Working Through a Nanobody Interface on a Phage Tail Protein

A mixed surface is a demanding thing to bind. The site studied here, on a phage tail protein, combines helices, strands and loops. Greasy patches that reward burial lie beside acids, amides and exposed backbone that need polar partners. A binder must cover the first without stranding the second. The binder is a nanobody, a single antibody domain that makes most of its contacts through three loops, CDR1 to CDR3. Both the structures and the binding results below are computed from models of the two proteins together; none has been measured.

Target, phage tail protein: MLTINTNGKVLELKFGLGELNAVDKALGLEIEKINLGEGFEMLVPKLQTANPLALAKIIPALTLNQPGRPKTEDEVLEVLKAVKEQFGSLQAFCDAVLNEMKHHFLTQDLVKDIEVTVPTQTTVQ

Starting nanobody: QVQLVESGGGLVQPGGSLRLSCVASGFTVSTDVMNWFRQAPGKEREFVAGVYGIDGFAYYADSVKGRFTVSRDDAKNTVYLQMNSLKPEDTGVYYCKRWSLSTGESLWGQGTQVTVSS

Backbone model:
Amino acid sequence: MLTINTNGKVLELKFGLGELNAVDKALGLEIEKINLGEGFEMLVPKLQTANPLALAKIIPALTLNQPGRPKTEDEVLEVLKAVKEQFGSLQAFCDAVLNEMKHHFLTQDLVKDIEVTVPTQTTVQ
Amino acid sequence: QVQLVESGGGLVQPGGSLRLSCVASGFTVSTDVMNWFRQAPGKEREFVAGVYGIDGFAYYADSVKGRFTVSRDDAKNTVYLQMNSLKPEDTGVYYCKRWSLSTGESLWGQGTQVTVSS
């Protein structure tokens, strides 16, 4: 599992139907609201580019219904600072999220064709 | 008690290699985030590399990608940093840091000195 910690609150990133529906809404393209799943399919591209504005939407969605979930812009900013400190960069955190998605039923097919490996191109020996 | 002990530092010429060790006691390294940081004289500590999770996912600062490899030996409760193609800019004190995924608490080791000079 992948967790984040800010101000002594431990939040687990979850990939259930509720959380992924929240991702779909938060990242969705506004194309007449006819196309289902458009926001959900943007999850991987937004993580691959480590877009901080997308992360500000993704993190609250993946922590849905948890006590201490970041709700305000300032709270989200503090979470982004914490994950950057813990993982060294927002890109490393996003790579960790992509790696975690391999272990979840609903997201594993989104990342099955993507080599989410260590950032160096070298294999850990 | 809970502690981290780094070792393996030393003096090496540019282009050389060193392997740092971080031996943990009082907790299991595979259940937490284990990072390497470094601090050059007169500078702030900077992130170098880290490893987390049961599958040992590794991640690196851009300045060390392709030269450094972090690894973990769960049987020895030890984290390693293999440093290859060392440069004078890699000089500093290297620290092991544990971040508890369950409590959010951080723990730092004492550090080990790495000096890269001709």
């Amino acid at each position: 599992m992948l967790t984040i910690n800010t101000n002594g609150k431990v939040l687990e990133l979850k990939f259930g139907l509720g959380e992924l529906n929240a991702v779909d809404k938060a990242l969705g393209l506004e194309i007449e609201k006819i196309n289902l799943g458009e926001g959900f399919e943007m999850l991987v591209p937004k993580l691959q580019t480590a877009n901080p504005l997308a992360l500000a939407k993704i993190i609250p969605a993946l922590t849905l219904n948890q006590p201490g979930r970041p709700k305000t812009e300032d709270e989200v900013l503090e979470v982004l600072k914490a994950v950057k400190e813990q993982f060294g960069s927002l890109q490393a955190f996003c790579d960790a999220v992509l790696n975690e998605m391999k272990h979840h039923f609903l997201t594993q097919d989104l990342v099955k064709d993507i080599e989410v490996t260590v950032p160096t191109q070298t294999t850990v020996q | 008690q809970v502690q981290l002990v780094e070792s393996g530092g030393g003096l090496v010429q540019p282009g050389g290699s060193l392997r740092l060790s971080c031996v943990a006691s009082g907790f299991t390294v595979s259940t937490d985030v284990m990072n390497w940081f470094r601090q050059a004289p007169g500078k702030e500590r900077e992130f170098v590399a880290g490893v987390y999770g049961i599958d040992g996912f590794a991640y690196y600062a851009d300045s060390v990608k392709g030269r450094f490899t972090v690894s973990r030996d769960d049987a020895k409760n030890t984290v390693y940093l293999q440093m290859n193609s060392l440069k004078p800019e890699d000089t500093g004190v290297y620290y092991c840091k544990r971040w508890s995924l369950s409590t959010g608490e951080s723990l730092w080791g004492q550090g080990t000195q790495v000096t890269v000079s001709s």

Numbering runs sequentially along each chain, not by an antibody scheme. In the starting model, the binder's N35 (CDR1) hydrogen-bonds to the backbone of the target's Q86. In CDR2, Y52 packs against L2 and A96, D55 hydrogen-bonds to N99 and H103, F57 lies against D95, A96 and N99, and Y59 covers F87 and A92. In CDR3, W99 packs against I4, N5 and Q86. Each mutant below is compared with the reference, meaning the best design so far.

The first mutant joins two replacements, G56A + L101N. G56 in CDR2 has no steady target contact, while L101 in CDR3 uses its backbone to hydrogen-bond to the target's T3. The mutant outperforms the reference in silico and becomes the new reference, carrying both replacements. N101 now hydrogen-bonds to T3 and packs against it, while A56 only grazes P119. A polar side chain probably suits T3 better than leucine does, though the pair was tested together.

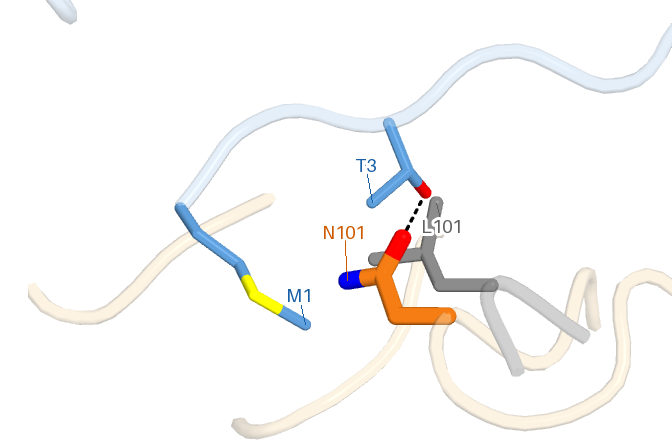
L101N beside the target's M1 and T3, with the old side chain in gray, the new one in orange and the target's residues in blue. In every panel, a dashed line is a polar contact in that particular model; some don't hold up in repeat predictions, and the text doesn't count them.

Next comes F57D in CDR2. In the reference, F57 packs against the target's D95, A96, N99 and V116. The predicted loss is large, and the model finds no reliable placement for D57. An acid cannot replace the greasy surface of phenylalanine, and it would bring negative charge near the target's D95, which is a likely reason for the drop.

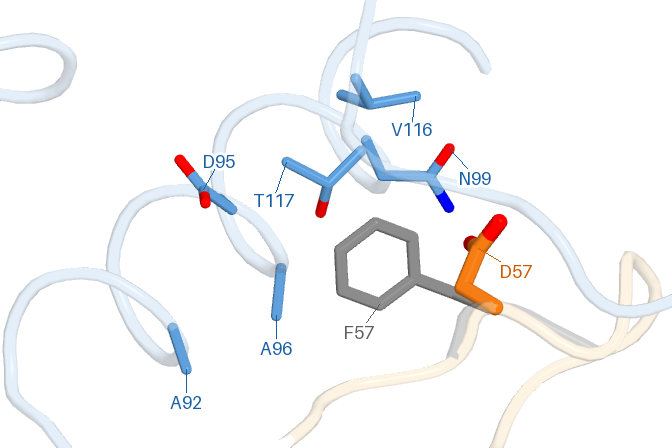
F57D laid onto the earlier design's pose, near the target's A92, D95, A96, N99, V116 and T117.

The next mutant is I54P + W99F. I54 in CDR2 has no steady contact, and W99 in CDR3 packs against the target's N5 and Q86. The modelled interaction gets stronger, so P54 and F99 both join the reference. F99 keeps the contacts with N5 and Q86, P54 lightly meets M1, and the binder sits somewhat differently. A smaller aromatic ring may fit this spot more easily, but the model does not separate its effect from that of P54.

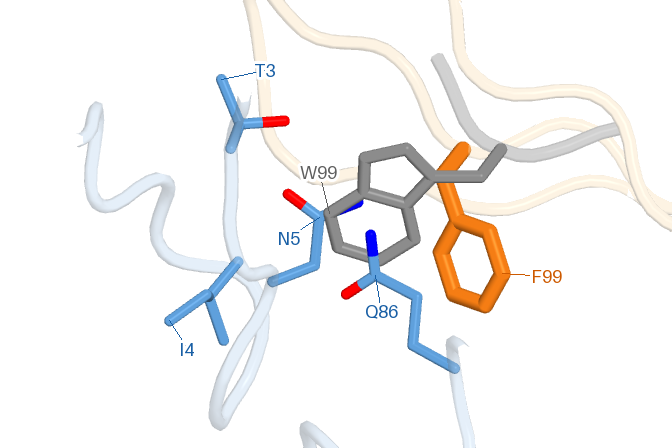
W99F beside the target's T3, I4, N5 and Q86.

N35R + Y52L changes CDR1 and CDR2 at once. N35 hydrogen-bonds to the backbone of the target's Q86. Y52 packs against L2 and A96, and hydrogen-bonds to the backbone of A96 and to the target's E100. Predicted binding is far weaker, and the reference stands. R35 still reaches the Q86 backbone, but L52 keeps only the packing on L2, and the pose moves. Leucine has no hydroxyl to hydrogen-bond with, which probably contributes; the share owed to R35 is unclear.

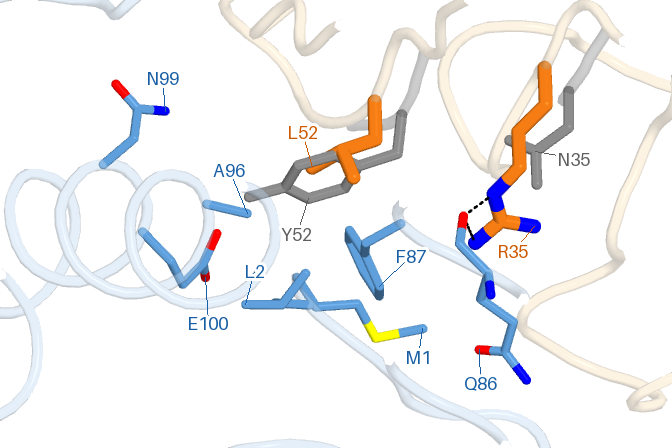
N35R and Y52L near the target's M1, L2, Q86, F87, A96, N99 and E100.

N101S returns to CDR3, where N101 packs against the target's M1 and T3 and hydrogen-bonds to T3. This mutant underperforms the reference in silico and is dropped. S101 makes only faint contact with T3 and V10, and Y52 loses its hydrogen bond to the target's E100. Serine is polar too, but shorter, so it likely offers too little reach here.

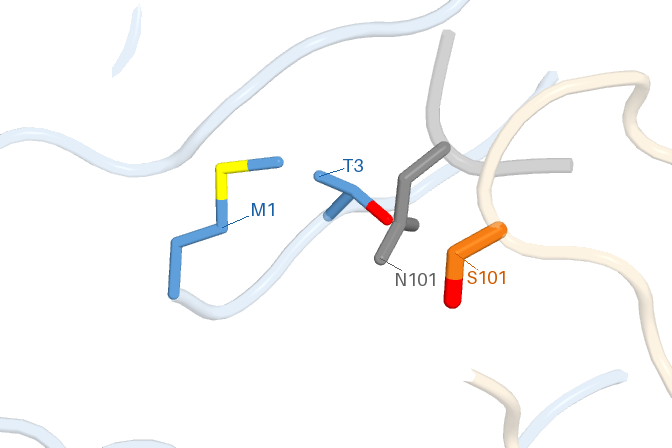
N101S beside the target's M1 and T3.

N35E tests an acid in place of the CDR1 asparagine that hydrogen-bonds to the backbone of Q86. Predicted affinity decreases sharply, and the reference is unchanged. The model gives E35 no dependable position. Glutamate is both longer than asparagine and negatively charged, and either property could be poorly tolerated.

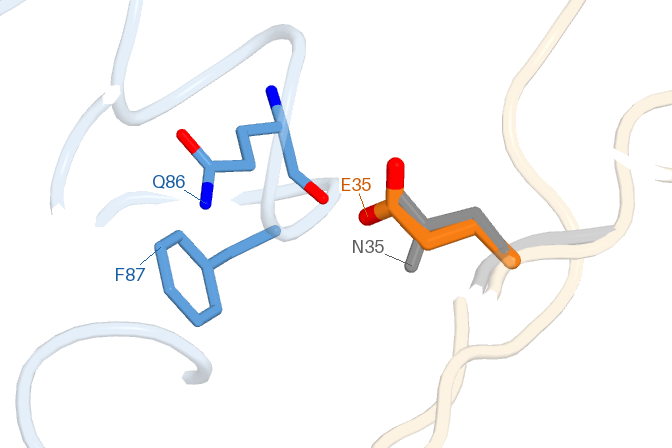
N35E laid onto the earlier design's pose, near the target's Q86 and F87.

Y59T + N101Y alters two loops. Y59 in CDR2 packs against the target's F87, and N101 in CDR3 holds T3 and touches M1. The result is a predicted loss, so neither replacement is kept. Y101 turns to N5 and Q86, T59 meets A92, and the framework residues F37 and F47 gain packing on the target. Yet N35 loses its hydrogen bond to the Q86 backbone, and Y52 loses the one to E100. The new contacts apparently do not make up for those losses.

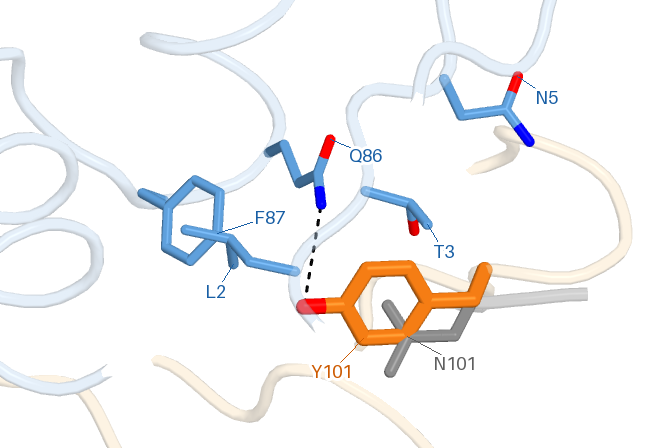
N101Y near the target's L2, T3, N5, Q86 and F87, with the old binder laid onto the new pose.

F99N replaces the CDR3 phenylalanine that packs against the target's N5 and Q86. The modelled interaction gets weaker, and F99 stays. N99 in the binder only skims N5 and no longer packs on Q86. Asparagine lacks the broad, flat face of an aromatic ring, which is the probable cause.

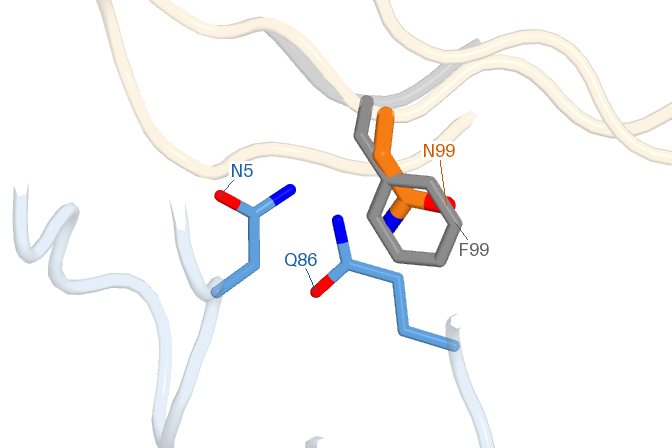
F99N beside the target's N5 and Q86.

N35Y + G104F puts a ring at two positions. N35 makes its hydrogen bond to the Q86 backbone, and G104 in CDR3 lightly touches the target's N5, G8 and V10. The mutant falls far behind the reference in silico and is set aside. Neither new side chain has a trustworthy placement. Both are much larger than what they replace, so crowding is a fair guess, but the model does not show which one does the harm.

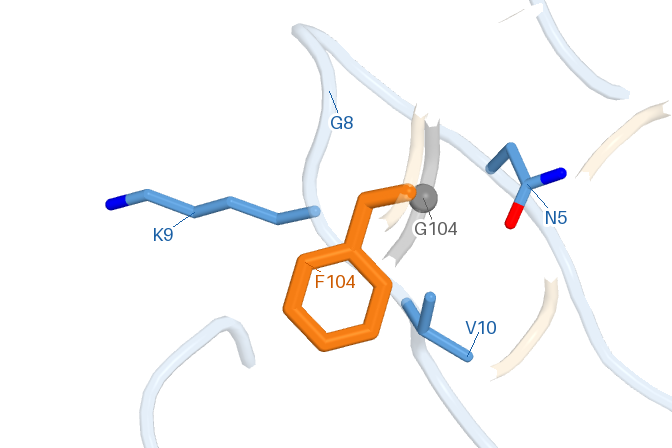
G104F laid onto the earlier design's pose, near the target's N5, G8, K9 and V10.

S100E changes a small CDR3 residue that lightly touches the target's N5 and V10. Predicted affinity drops steeply, leaving the reference as it was. The binder's E100 finds no steady contact, and the pose moves. Y52 loses its hydrogen bond to the A96 backbone, D55 loses the one to H103, and N101 no longer packs on T3. A longer, charged side chain seems hard to accommodate here, with effects beyond its own position.

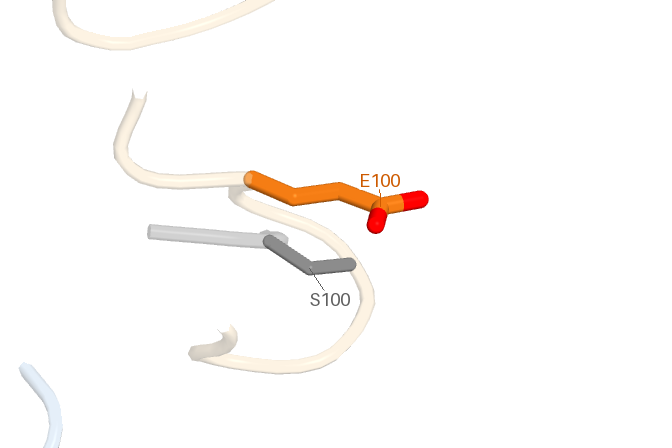
S100E, with no target residue close enough to be drawn.

F57P + S102W pairs CDR2 with CDR3. F57 packs against the target's D95, A96, N99 and V116, while S102 only brushes V10. Predicted binding is much weaker, and both replacements are discarded. The model places neither P57 nor W102 with confidence. Proline cannot supply phenylalanine's aromatic surface, which may explain part of the loss; the tryptophan's part remains unknown.

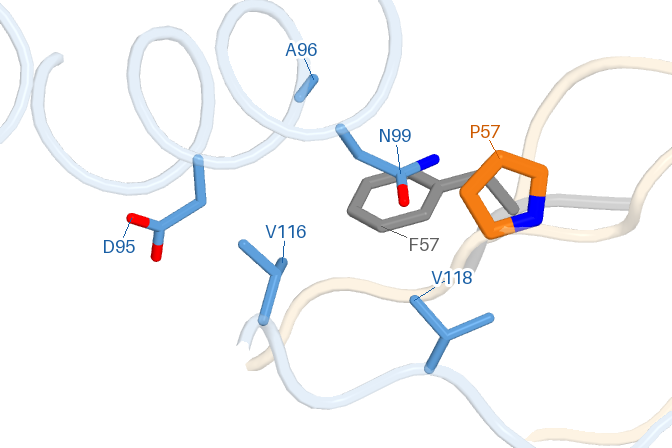
F57P near the target's D95, A96, N99, V116 and V118.

N35Q keeps the amide group and lengthens the side chain by one carbon. N35 hydrogen-bonds to the backbone of Q86. Even so, this is a large predicted loss, and N35 remains. Q35 still makes that same hydrogen bond, but N101 loses its packing on T3. The extra length probably disturbs the fit, since the amide chemistry is unchanged.

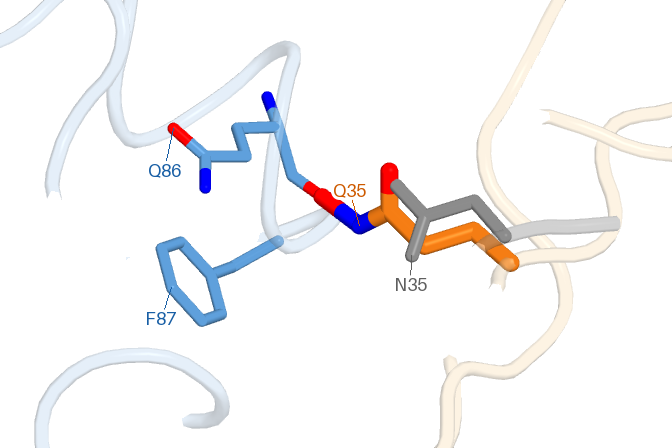
N35Q beside the target's Q86 and F87.

A56Y + S102I enlarges two residues with little to do: A56 has no steady contact, and S102 lightly touches V10. The mutant underperforms in silico, so the reference holds. Y56 gains packing on the target's T123 and Q125, and I102 still only touches V10, while F57 gives up its contact with V116. The added contact does not pay off overall, and the contacts do not fully show why.

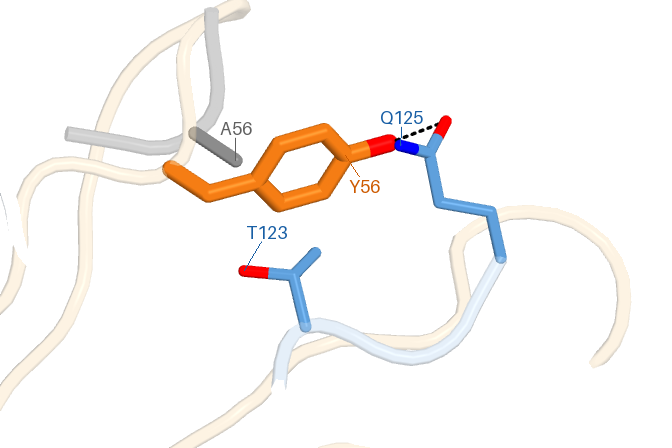
A56Y beside the target's T123 and Q125.

D55Q + Y59I acts on two CDR2 residues. D55 hydrogen-bonds to the target's N99 and H103, and Y59 packs against F87. Predicted affinity falls heavily, and neither replacement is carried forward. Both new side chains lack a dependable position. Q55 gives up the negative charge and I59 the aromatic ring; either could matter, and the pair cannot tell them apart.

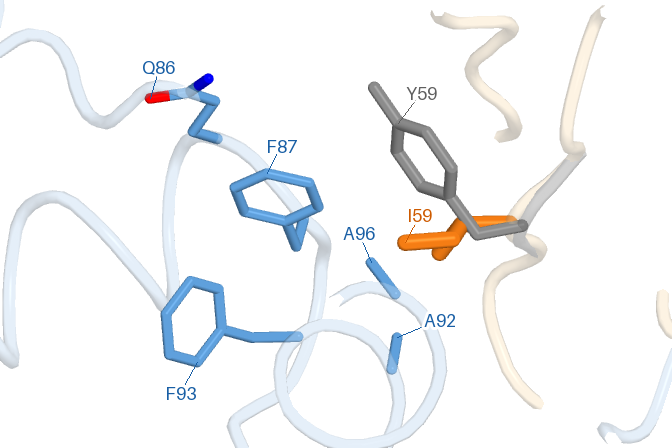
Y59I laid onto the earlier design's pose, near the target's Q86, F87, A92, F93 and A96.

Y59E + G104Y again involves Y59, which packs against F87, and G104, which lies lightly against N5, G8 and V10. The modelled interaction becomes far weaker, and the reference is retained. Neither E59 nor Y104 is placed reliably. A charged side chain is a poor partner for the target's greasy F87, though the bulk added at 104 may be equally to blame.

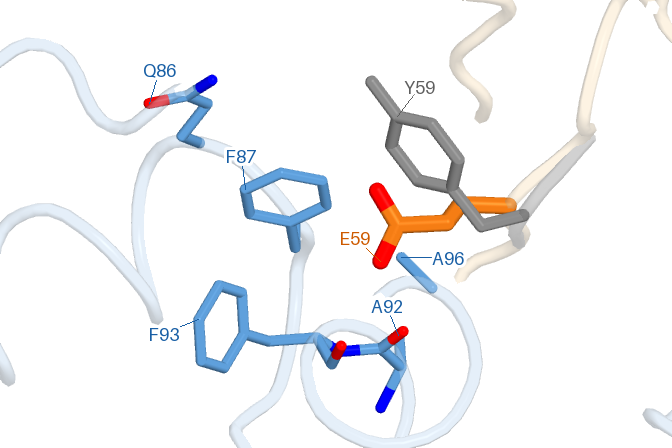
Y59E laid onto the earlier design's pose, near the target's Q86, F87, A92, F93 and A96.

Y52F removes a single hydroxyl. Y52 packs against the target's L2 and A96, and hydrogen-bonds to the A96 backbone and to E100. The predicted loss is large, and Y52 is kept. F52 packs on L2, A96 and also F87, but both hydrogen bonds are gone, the pose moves, and N101 loses its packing on T3. As the ring itself survives, the missing hydroxyl is the likeliest cause.

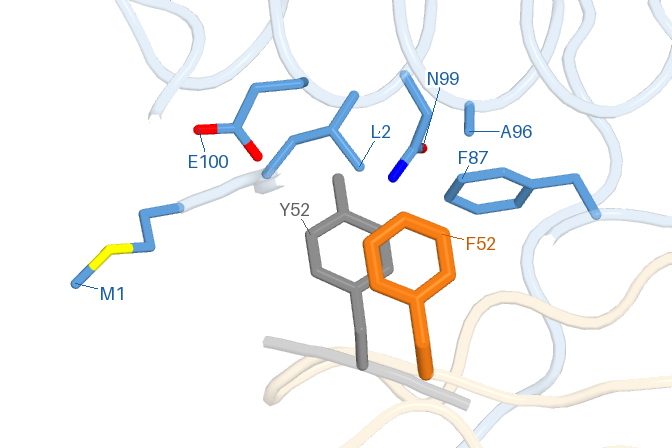
Y52F near the target's M1, L2, F87, A96, N99 and E100.

V33T swaps a CDR1 valine for a threonine of similar size. V33 lightly touches the target's T3 and Q86. Here predicted affinity increases by a wide margin, and T33 enters the reference. T33 hydrogen-bonds to Q86 and packs on Q86 and F87. The pose moves as well: Y52 exchanges its hydrogen bonds to A96 and E100 for one to the backbone of T3, and now packs on F87. A hydroxyl beside a polar glutamine is a plausible source of the gain.

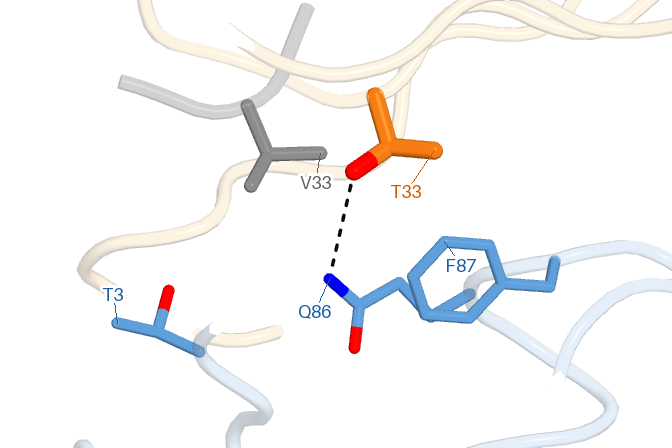
V33T beside the target's T3, Q86 and F87.

That mutant is the best design overall, with a large predicted gain over the starting nanobody. It carries V33T, I54P, G56A, W99F and L101N.

Best design: QVQLVESGGGLVQPGGSLRLSCVASGFTVSTDTMNWFRQAPGKEREFVAGVYGPDAFAYYADSVKGRFTVSRDDAKNTVYLQMNSLKPEDTGVYYCKRFSNSTGESLWGQGTQVTVSS

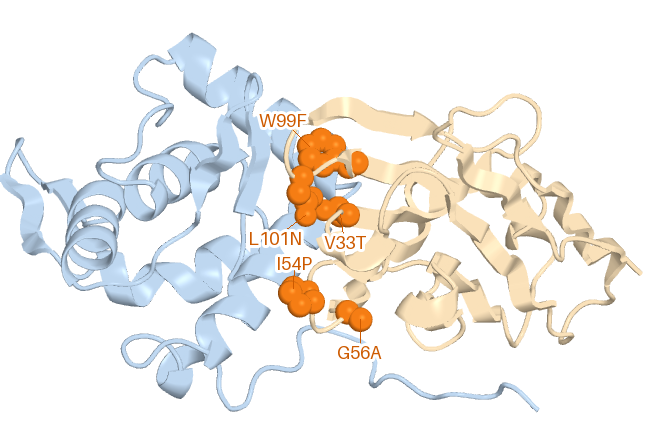
The whole complex, with the target in pale blue, the binder in pale orange and the side chains that differ from the start as orange spheres.

What, then, does this target want from a binder? The predictions favor a polar, compact CDR1 over Q86: threonine at 33, and asparagine at 35, where glutamine and glutamate each cost heavily. At 52 they favor tyrosine, ring and hydroxyl together, even though its hydrogen-bonding partner can change. At 57 they favor phenylalanine against D95, A96, N99 and V116, and an acid there is best avoided. Tyrosine at 59 looks worth keeping against F87 and A92, but it was only ever changed alongside another residue.

In CDR3, an aromatic residue at 99 suits N5 and Q86, with phenylalanine in the best design. Asparagine at 101 is favored over serine, and in the best model it hydrogen-bonds to Q86 while its backbone bonds to N5. K97 also forms a salt bridge with the target's E85. Position 100 is better left small and uncharged than given a glutamate. Large side chains at 102 and 104 appear only in weaker pairs, so caution there is reasonable but unproven. More broadly, the predictions reward polar groups that find partners and rings that cover greasy patches, and a new contact helps little if it disturbs those already in place.